# A helical minibinder against a DUF1579 domain-containing protein

A phenylalanine set between two prolines marked the site on this target, a DUF1579 domain-containing protein. Near it lay a tryptophan and several acidic loops. All structures and binding outcomes here were predicted by computer, and none was measured.

Target sequence: MVDLTALPPGLYRGTVSGEESGDCQCRIEVRRLTEHALSLDYEAVGLDGLQHVEHTIVTSSALHVTAGEFPDVVTFRMSATGQYVADGAPFPMEIHAGWDGGSLTWAWHWAVPGEDLREKSRATTRPVR

Starting binder: NSSKLGDLPPETAAQVLQARADYRAERARLTSGLDRYKAEDKFMRRLWRIGTAHMERERRAAQ

Folding the sequences together gives this model.
């Protein structure tokens, strides 16, 4: 299981690719809020400008996410199999996050109702020195 | 939480199918990544509205 509360604060840069779109630049800003929580602010920027923004409060067991698509905060809770699973959303959504000490990955999985859950986007980023 | 369309009430399944058809039609006419992103965003917001309305109907029916 990943422990995102161990992320070094700072700027992470990389790329995000999606099922339906080409690659974009990705920026993730990590800030320490308390000894128990981080903020993770995510931007995807393409050739035509800013495409997507997410703001997340990270705790040891949950992600509390706001994004333009959501009318309210969506909480994702760590599952027994290691992905963050949305609580109370009207269709299946998961965040698959990874940190190996050098690369932060952030992948959205969601399902059109009636279809199987699958990866819709994946960001791969590294800290900027 | 079932992802199959056959598990939804017929009215809700029809709304999902229409939303998906509209998205696919719009997406097929687009060539820029920004436009495709906006189309997908619109599609997800429409699905959210359909799903929220469905959950509300289920909650009211259980009262």
């Amino acid at each position: 299981m990943v422990d995102l509360t161990a992320l070094p604060p700072g700027l992470y840069r990389g790329t995000v690719s999606g099922e339906e779109s080409g690659d974009c630049q990705c920026r993730i800003e990590v800030r320490r809020l308390t000894e128990h929580a981080l903020s993770l602010d995510y931007e995807a920027v393409g050739l035509d400008g800013l495409q997507h923004v997410e703001h997340t409060i990270v705790t040891s067991s949950a992600l509390h996410v706001t994004a333009g698509e959501f009318p309210d905060v969506v909480t994702f809770r760590m599952s027994a199999t290691g992905q963050y699973v949305a609580d109370g959303a009207p269709f299946p959504m998961e965040i698959h996050a990874g940190w190996d000490g050098g690369s932060l990955t952030w992948a959205w999985h969601w399902a059109v109702p009636g279809e199987d859950l699958r990866e819709k986007s994946r960001a791969t980023t590294r800290p900027v020195r | 939480n079932s992802s199959k369309l056959g598990d939804l009430p017929p009215e809700t399944a029809a709304q999902v199918l229409q939303a998906r058809a509209d998205y696919r039609a719009e997406r097929a006419r687009l060539t820029s990544g920004l436009d495709r992103y906006k189309a997908e965003d619109k599609f997800m917001r429409r699905l959210w509205r359909i799903g929220t309305a469905h959950m509300e109907r289920e909650r009211r029916a259980a009262q």

The 63-residue binder had an N-terminal loop and two helices, the second laying Met44, Leu47 and Trp48 against target Phe91. Each step made one or two swaps in the current lead, the best design up to that point.

## The second helix and its surroundings

Adding F43W and R45P to the binder was predicted to weaken binding. In the second helix, Phe43 had rested on target Val112 and Arg45 on target Glu69. The variant could not be placed reliably. Proline probably disrupted the helix, though the larger ring may also have mattered.

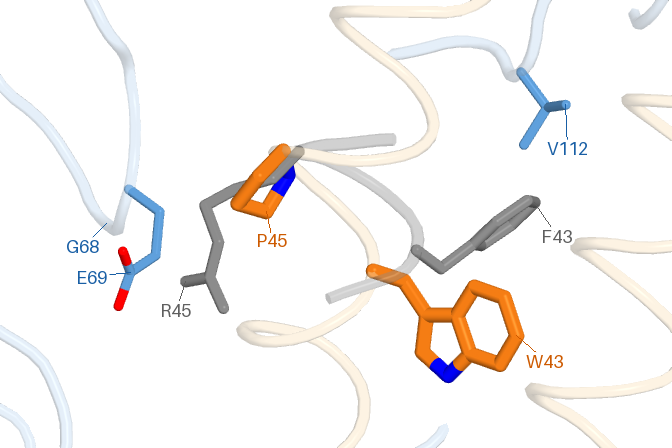
F43W and R45P near target Glu69 and Val112, with old side chains gray, new ones orange and target residues blue. The close-ups each come from a single predicted structure, whose polar contacts are dashed; the text counts only contacts that most of the models share.

In the modelling, L34M appeared neutral. Leu34, early in the second helix, had touched target Asp48 and Gln51. Methionine kept only Asp48, suggesting that leucine's exact shape mattered little.

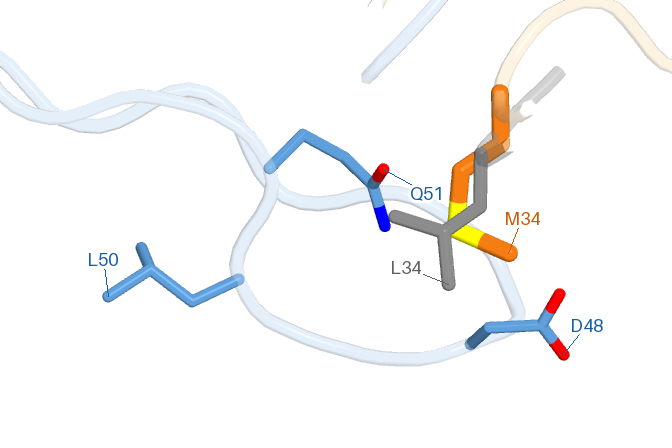
L34M beside target Asp48, Leu50 and Gln51.

Against the target, the variant with L8K and L47F was predicted to perform worse than the current lead. Binder Leu8 had no stable partner, whereas Leu47 lay against target Phe91 and Pro113. No trustworthy pose emerged to show which swap was responsible.

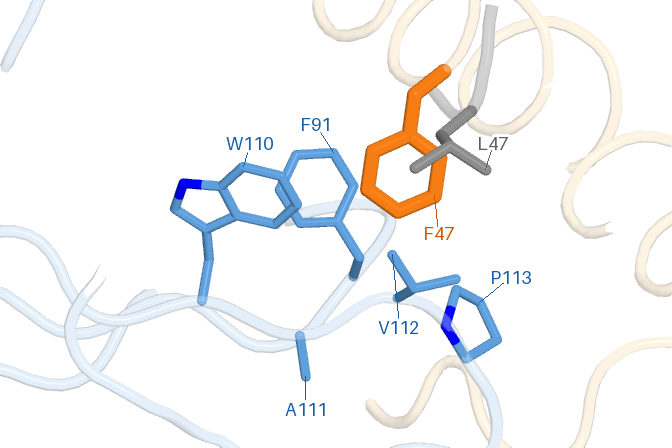
L47F among target Phe91, Trp110, Val112 and Pro113.

Introducing V16M and L34K was expected to make little difference. Val16 in the first helix had met target Pro113, and Leu34 had met target Asp48 and Gln51. The variant's placement was uncertain, so this was weak evidence of tolerance.

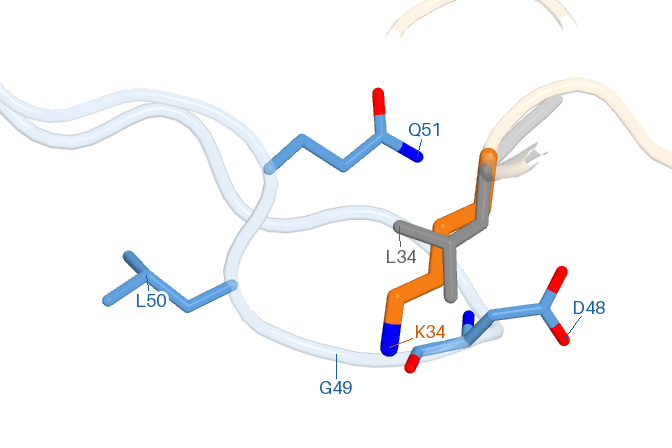
L34K near target Asp48 and Gln51, with the variant laid onto the earlier pose.

## The N-terminal loop and the polar rim

Together, K4I and R36K appeared neutral in the prediction. The binder's loop traded a glancing contact between Lys4 and target Gly114 for isoleucine against target Pro113. In the second helix, Lys36 settled against target Glu20, which arginine had only grazed. The closer packing brought no net benefit.

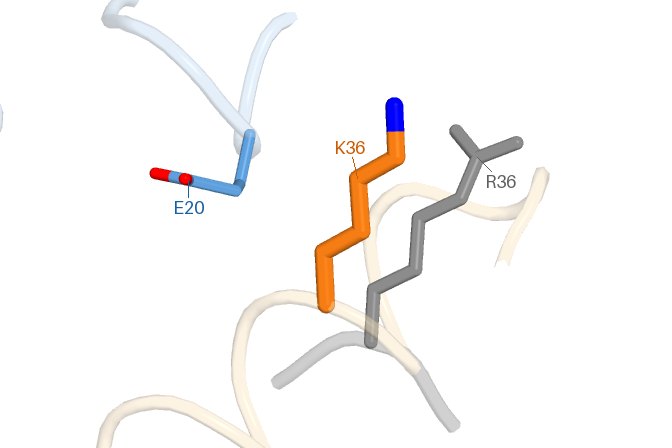
R36K beside target Glu20.

The variant with S3A and Y37W was modelled as on par with the current lead. Binder Ala3 kept serine's backbone hydrogen bond to target Gly114 but lost those to Glu115. Tyr37, in the second helix, had lain against target Gln51 and hydrogen-bonded to His52. Tryptophan instead reached target Val16, Ser21, Cys24 and Ala44, perhaps exchanging one modest set of contacts for another.

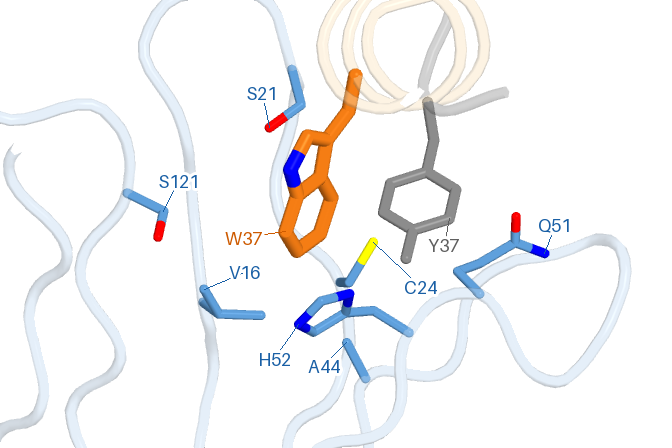
Y37W with target Val16, Ser21, Cys24, Ala44, Gln51 and His52.

Adding K4T was predicted to leave binding much the same. Threonine, like lysine, only brushed target Gly114, so this binder loop position seemed to have little use for a charge.

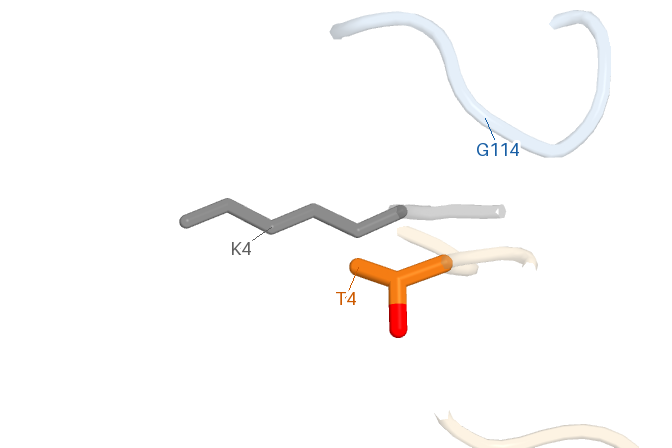
K4T near target Gly114.

By computation, S3Q appeared neutral. Like alanine, glutamine kept the binder's main-chain bond to target Gly114 and gave up the bonds to Glu115, which suggested that the serine hydroxyl was dispensable.

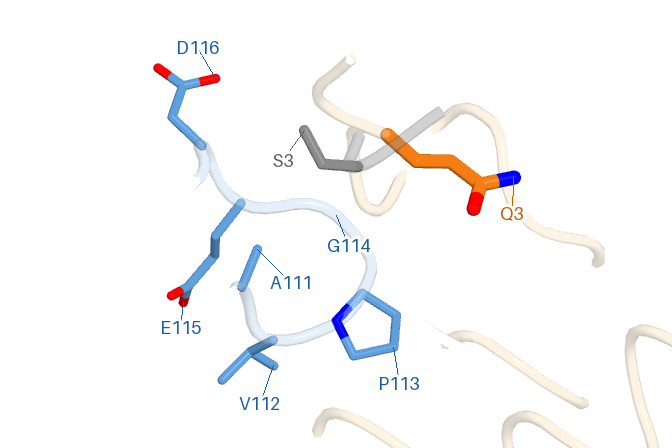
S3Q beside target Pro113, Gly114 and Glu115.

## Around target His52, Glu69 and Asp48

Against the target, the Y37K variant was predicted to outperform the current lead, and it replaced the starting design. Lysine still leaned on target His52, without tyrosine's hydrogen bond or its packing against Gln51. Those losses did not explain a gain. My inference was that a positive charge, which neither tyrosine nor tryptophan offered, suited the acidic neighbourhood of target Glu69.

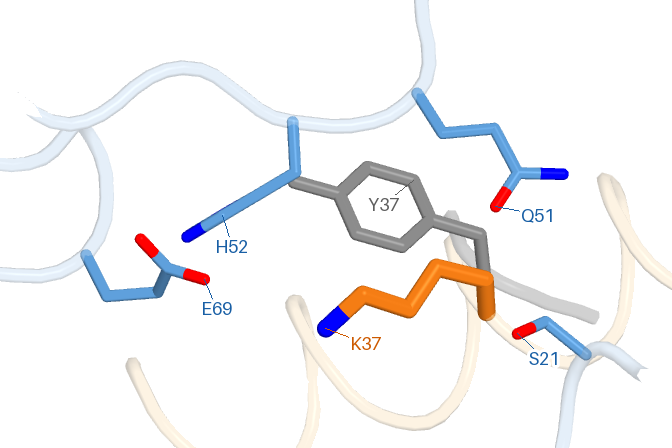
Y37K among target Ser21, Gln51, His52 and Glu69.

Adding L34R and D41S was expected to tighten binding, and both were carried forward. Binder Arg34 stayed against target Asp48 and gained a backbone hydrogen bond to it. Further along the helix, Asp41 had held a negative charge close to target Glu69, whereas serine hydrogen-bonded to that glutamate. Relief of repulsion was plausible, but this step did not separate the swaps.

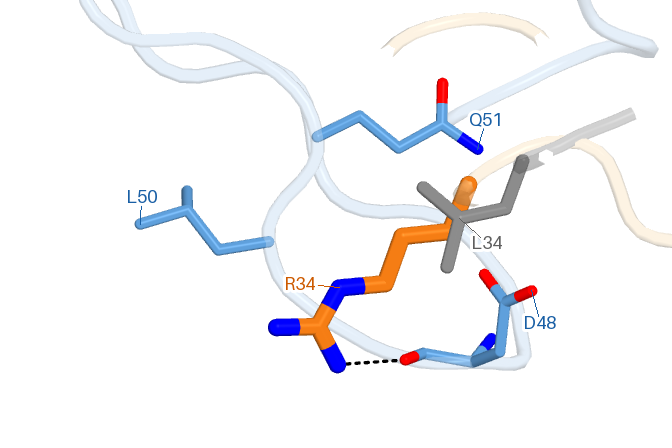
L34R beside target Asp48, Leu50 and Gln51.

In the modelling, R34H with S41Y appeared to compromise binding severely. Binder His34 lost the hydrogen bond to target Asp48 and merely skimmed that region. Tyr41 gave up serine's bond to target Glu69, bonding instead to His52 and the Gln51 backbone. The looser contact at 34, the bulk at 41, or both could have been responsible.

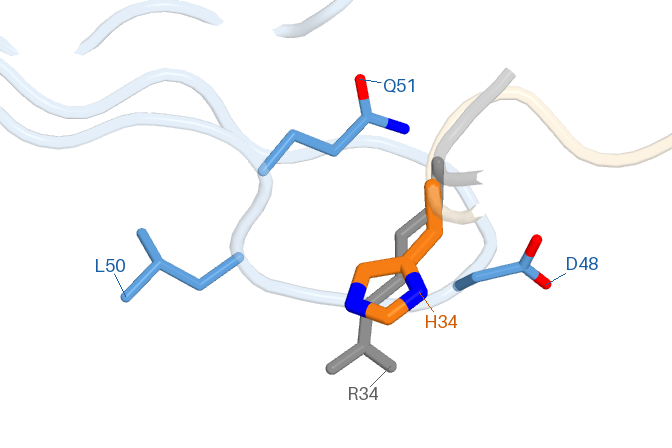
R34H beside target Asp48, Leu50 and Gln51.

## The proline-bearing loops and the Glu20 edge

The S3Y variant was predicted to perform on par with the current lead. Binder Ser3 by then only grazed the target's Gly114 loop. Tyrosine lay against target Pro90, Phe91 and Pro113 and hydrogen-bonded to the Pro90 backbone. Rings often stack well on prolines, and the contacts did not explain the lack of gain.

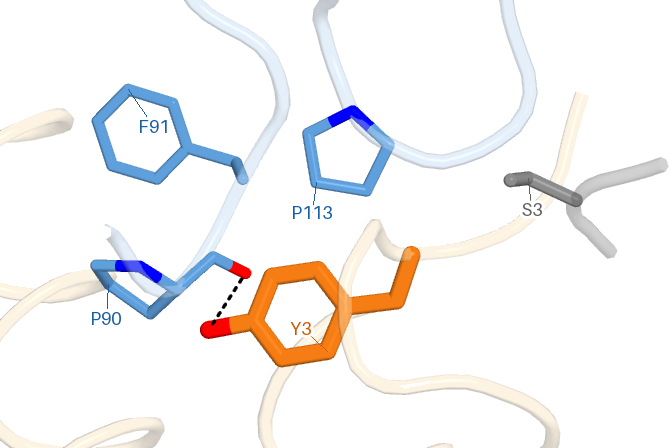
S3Y with target Pro90, Phe91 and Pro113, the old binder laid onto the new pose.

Introducing R34K and L47F was predicted to weaken binding. Binder Lys34 preserved arginine's contacts with target Asp48, while Phe47 kept target Phe91 and Pro113 but lost Val112. Binder Arg20 also lost its salt bridge to target Glu115 as Arg24 gained one. I suspected that the rigid ring fitted less well than leucine, though it was not tested alone.

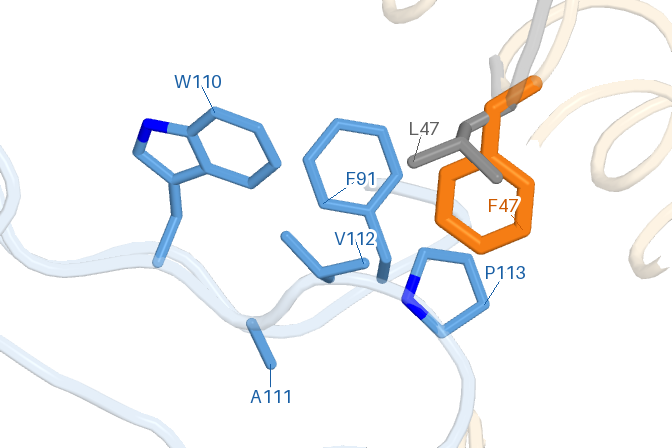
L47F among target Phe91, Trp110, Val112 and Pro113.

On its own, G33R appeared to compromise predicted binding. Gly33, in the second helix, had made only passing contact with target Glu20, Ser21, Asp48 and Gln51. Arginine pressed against target Ser21 and Gly22 and bonded to the Asp23 backbone. Since the added contacts did not help, this spot may have had little room for a long side chain.

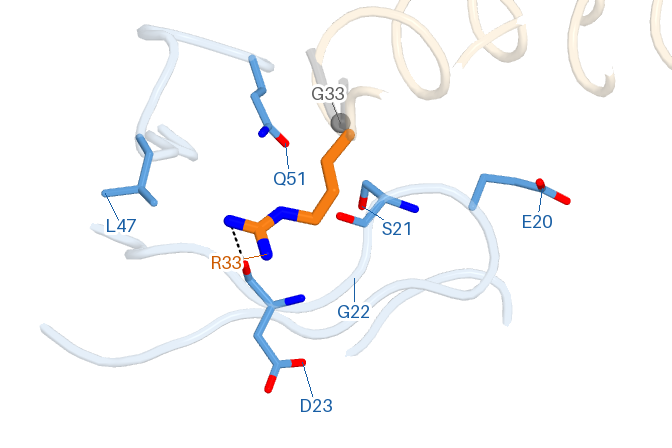
G33R near target Glu20, Ser21, Gly22 and Asp23.

The variant with R27P and R34V was computed to match the current lead. Proline removed the first helix's salt bridge from Arg27 to target Glu20, although binder Tyr23 gained contact with that glutamate and may have compensated. Val34 kept the backbone bond to target Asp48 and also touched Gly49, so that bond apparently did not require arginine.

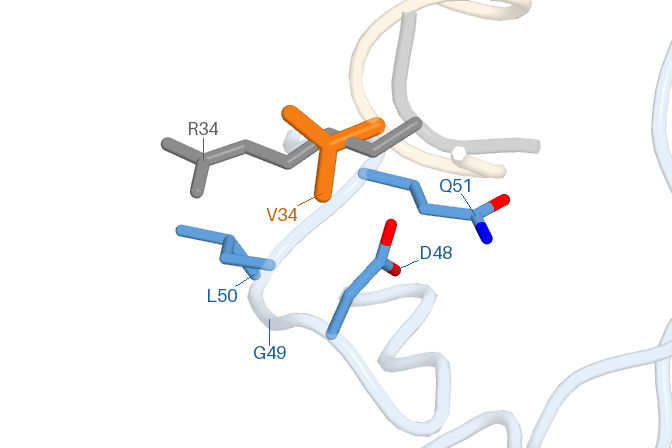
R34V beside target Asp48, Gly49 and Gln51.

Adding S2L was predicted to tighten binding, and this variant became the current lead. Binder Ser2 had made no lasting contact, whereas leucine rested on target Pro90 and formed a main-chain hydrogen bond with it. Binder Ser3 and Leu5 also gained packing on target Pro92 and Pro113, respectively. Anchoring the loop seemed to outweigh losses elsewhere, including the salt bridge from Arg20 to target Glu115.

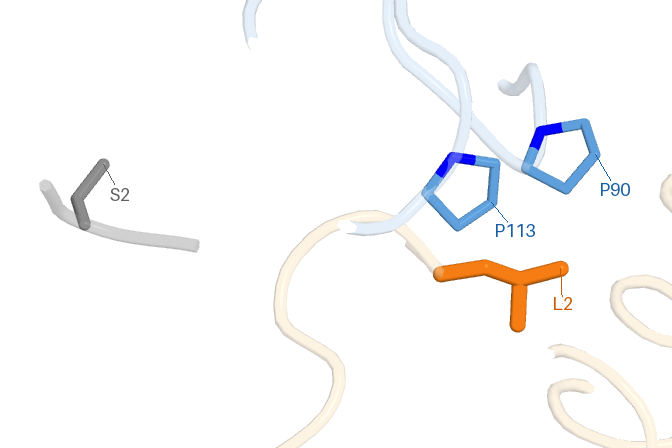
S2L with target Pro90 and Pro113, the old binder laid onto the new pose.

In the prediction, E40L with L47F appeared to weaken binding greatly. Binder Leu40 kept glutamate's packing on target Glu20 and Trp110 while removing a like-charge pairing, and Phe47 still met target Phe91 and Pro113. These local contacts did not explain the drop. Elsewhere, binder Leu5 left target Pro113, and Arg27 and Arg36 lost packing on target Glu20, hinting at a wider shift that either swap could have caused.

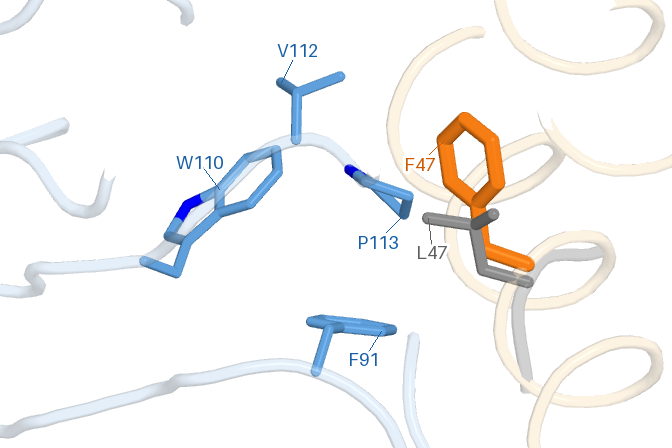
L47F surrounded by target Phe91, Trp110, Val112 and Pro113.

Against the target, the variant with R29K and R34L was modelled as level with the current lead. Position 29, in the first helix, had no regular target partner with either side chain. The restored Leu34 lay against target Asp48 and Gln51 much as arginine had, suggesting that charge there was unnecessary.

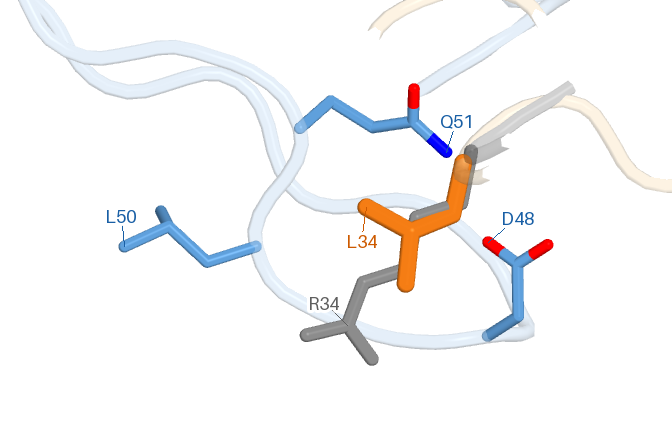
R34L beside target Asp48, Leu50 and Gln51.

Adding N1M and R34L was expected to leave binding about the same. Binder Met1 settled on target Phe91 and Pro92, which asparagine had hardly reached. Leu34 kept the packing on target Asp48 and Gln51 without the hydrogen bond. This repeated tolerance of leucine pointed to D41S as the more useful half of the earlier pair, although each reversal came with another swap.

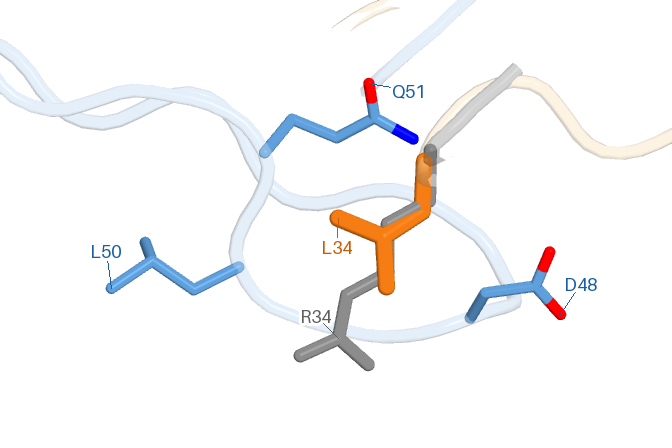
R34L near target Asp48, Leu50 and Gln51.

## The whole interface

The best design carried S2L, L34R, Y37K and D41S. Its predicted binding was far better than that of the start, and its interface was modelled with confidence.

Final binder: NLSKLGDLPPETAAQVLQARADYRAERARLTSGRDRKKAESKFMRRLWRIGTAHMERERRAAQ

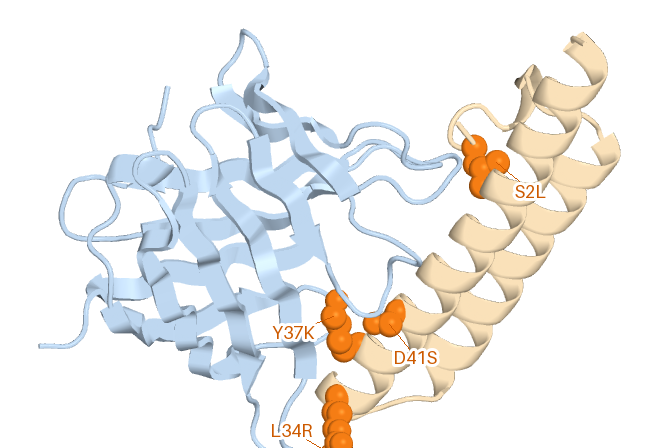
The final complex, with the target pale blue, the binder pale orange and the side chains changed from the start as orange spheres.

The predictions favored a binder with a hydrophobic helical face over target Phe91 and Trp110, supplied by Phe43, Met44, Leu47 and Trp48. Trp48 reached across a patch including target Phe70, Val74 and Met93, though neither it nor Met44 was varied. Arginines on the first helix paired with target Glu20 and Glu115.

Around that core, the predictions favored leucine at binder position 2 against target Pro90, and lysine at 37, which formed a salt bridge to target Glu69 in the final model. They probably also favored a small, neutral hydrogen-bond donor at 41. Binder positions 3 and 4 were permissive, and 34 accepted several side chains. The clearest thing to avoid was arginine in place of Gly33. Phenylalanine at 47, proline at 45 and tyrosine at 41 were also suspect, but each was disfavored only in company with another swap.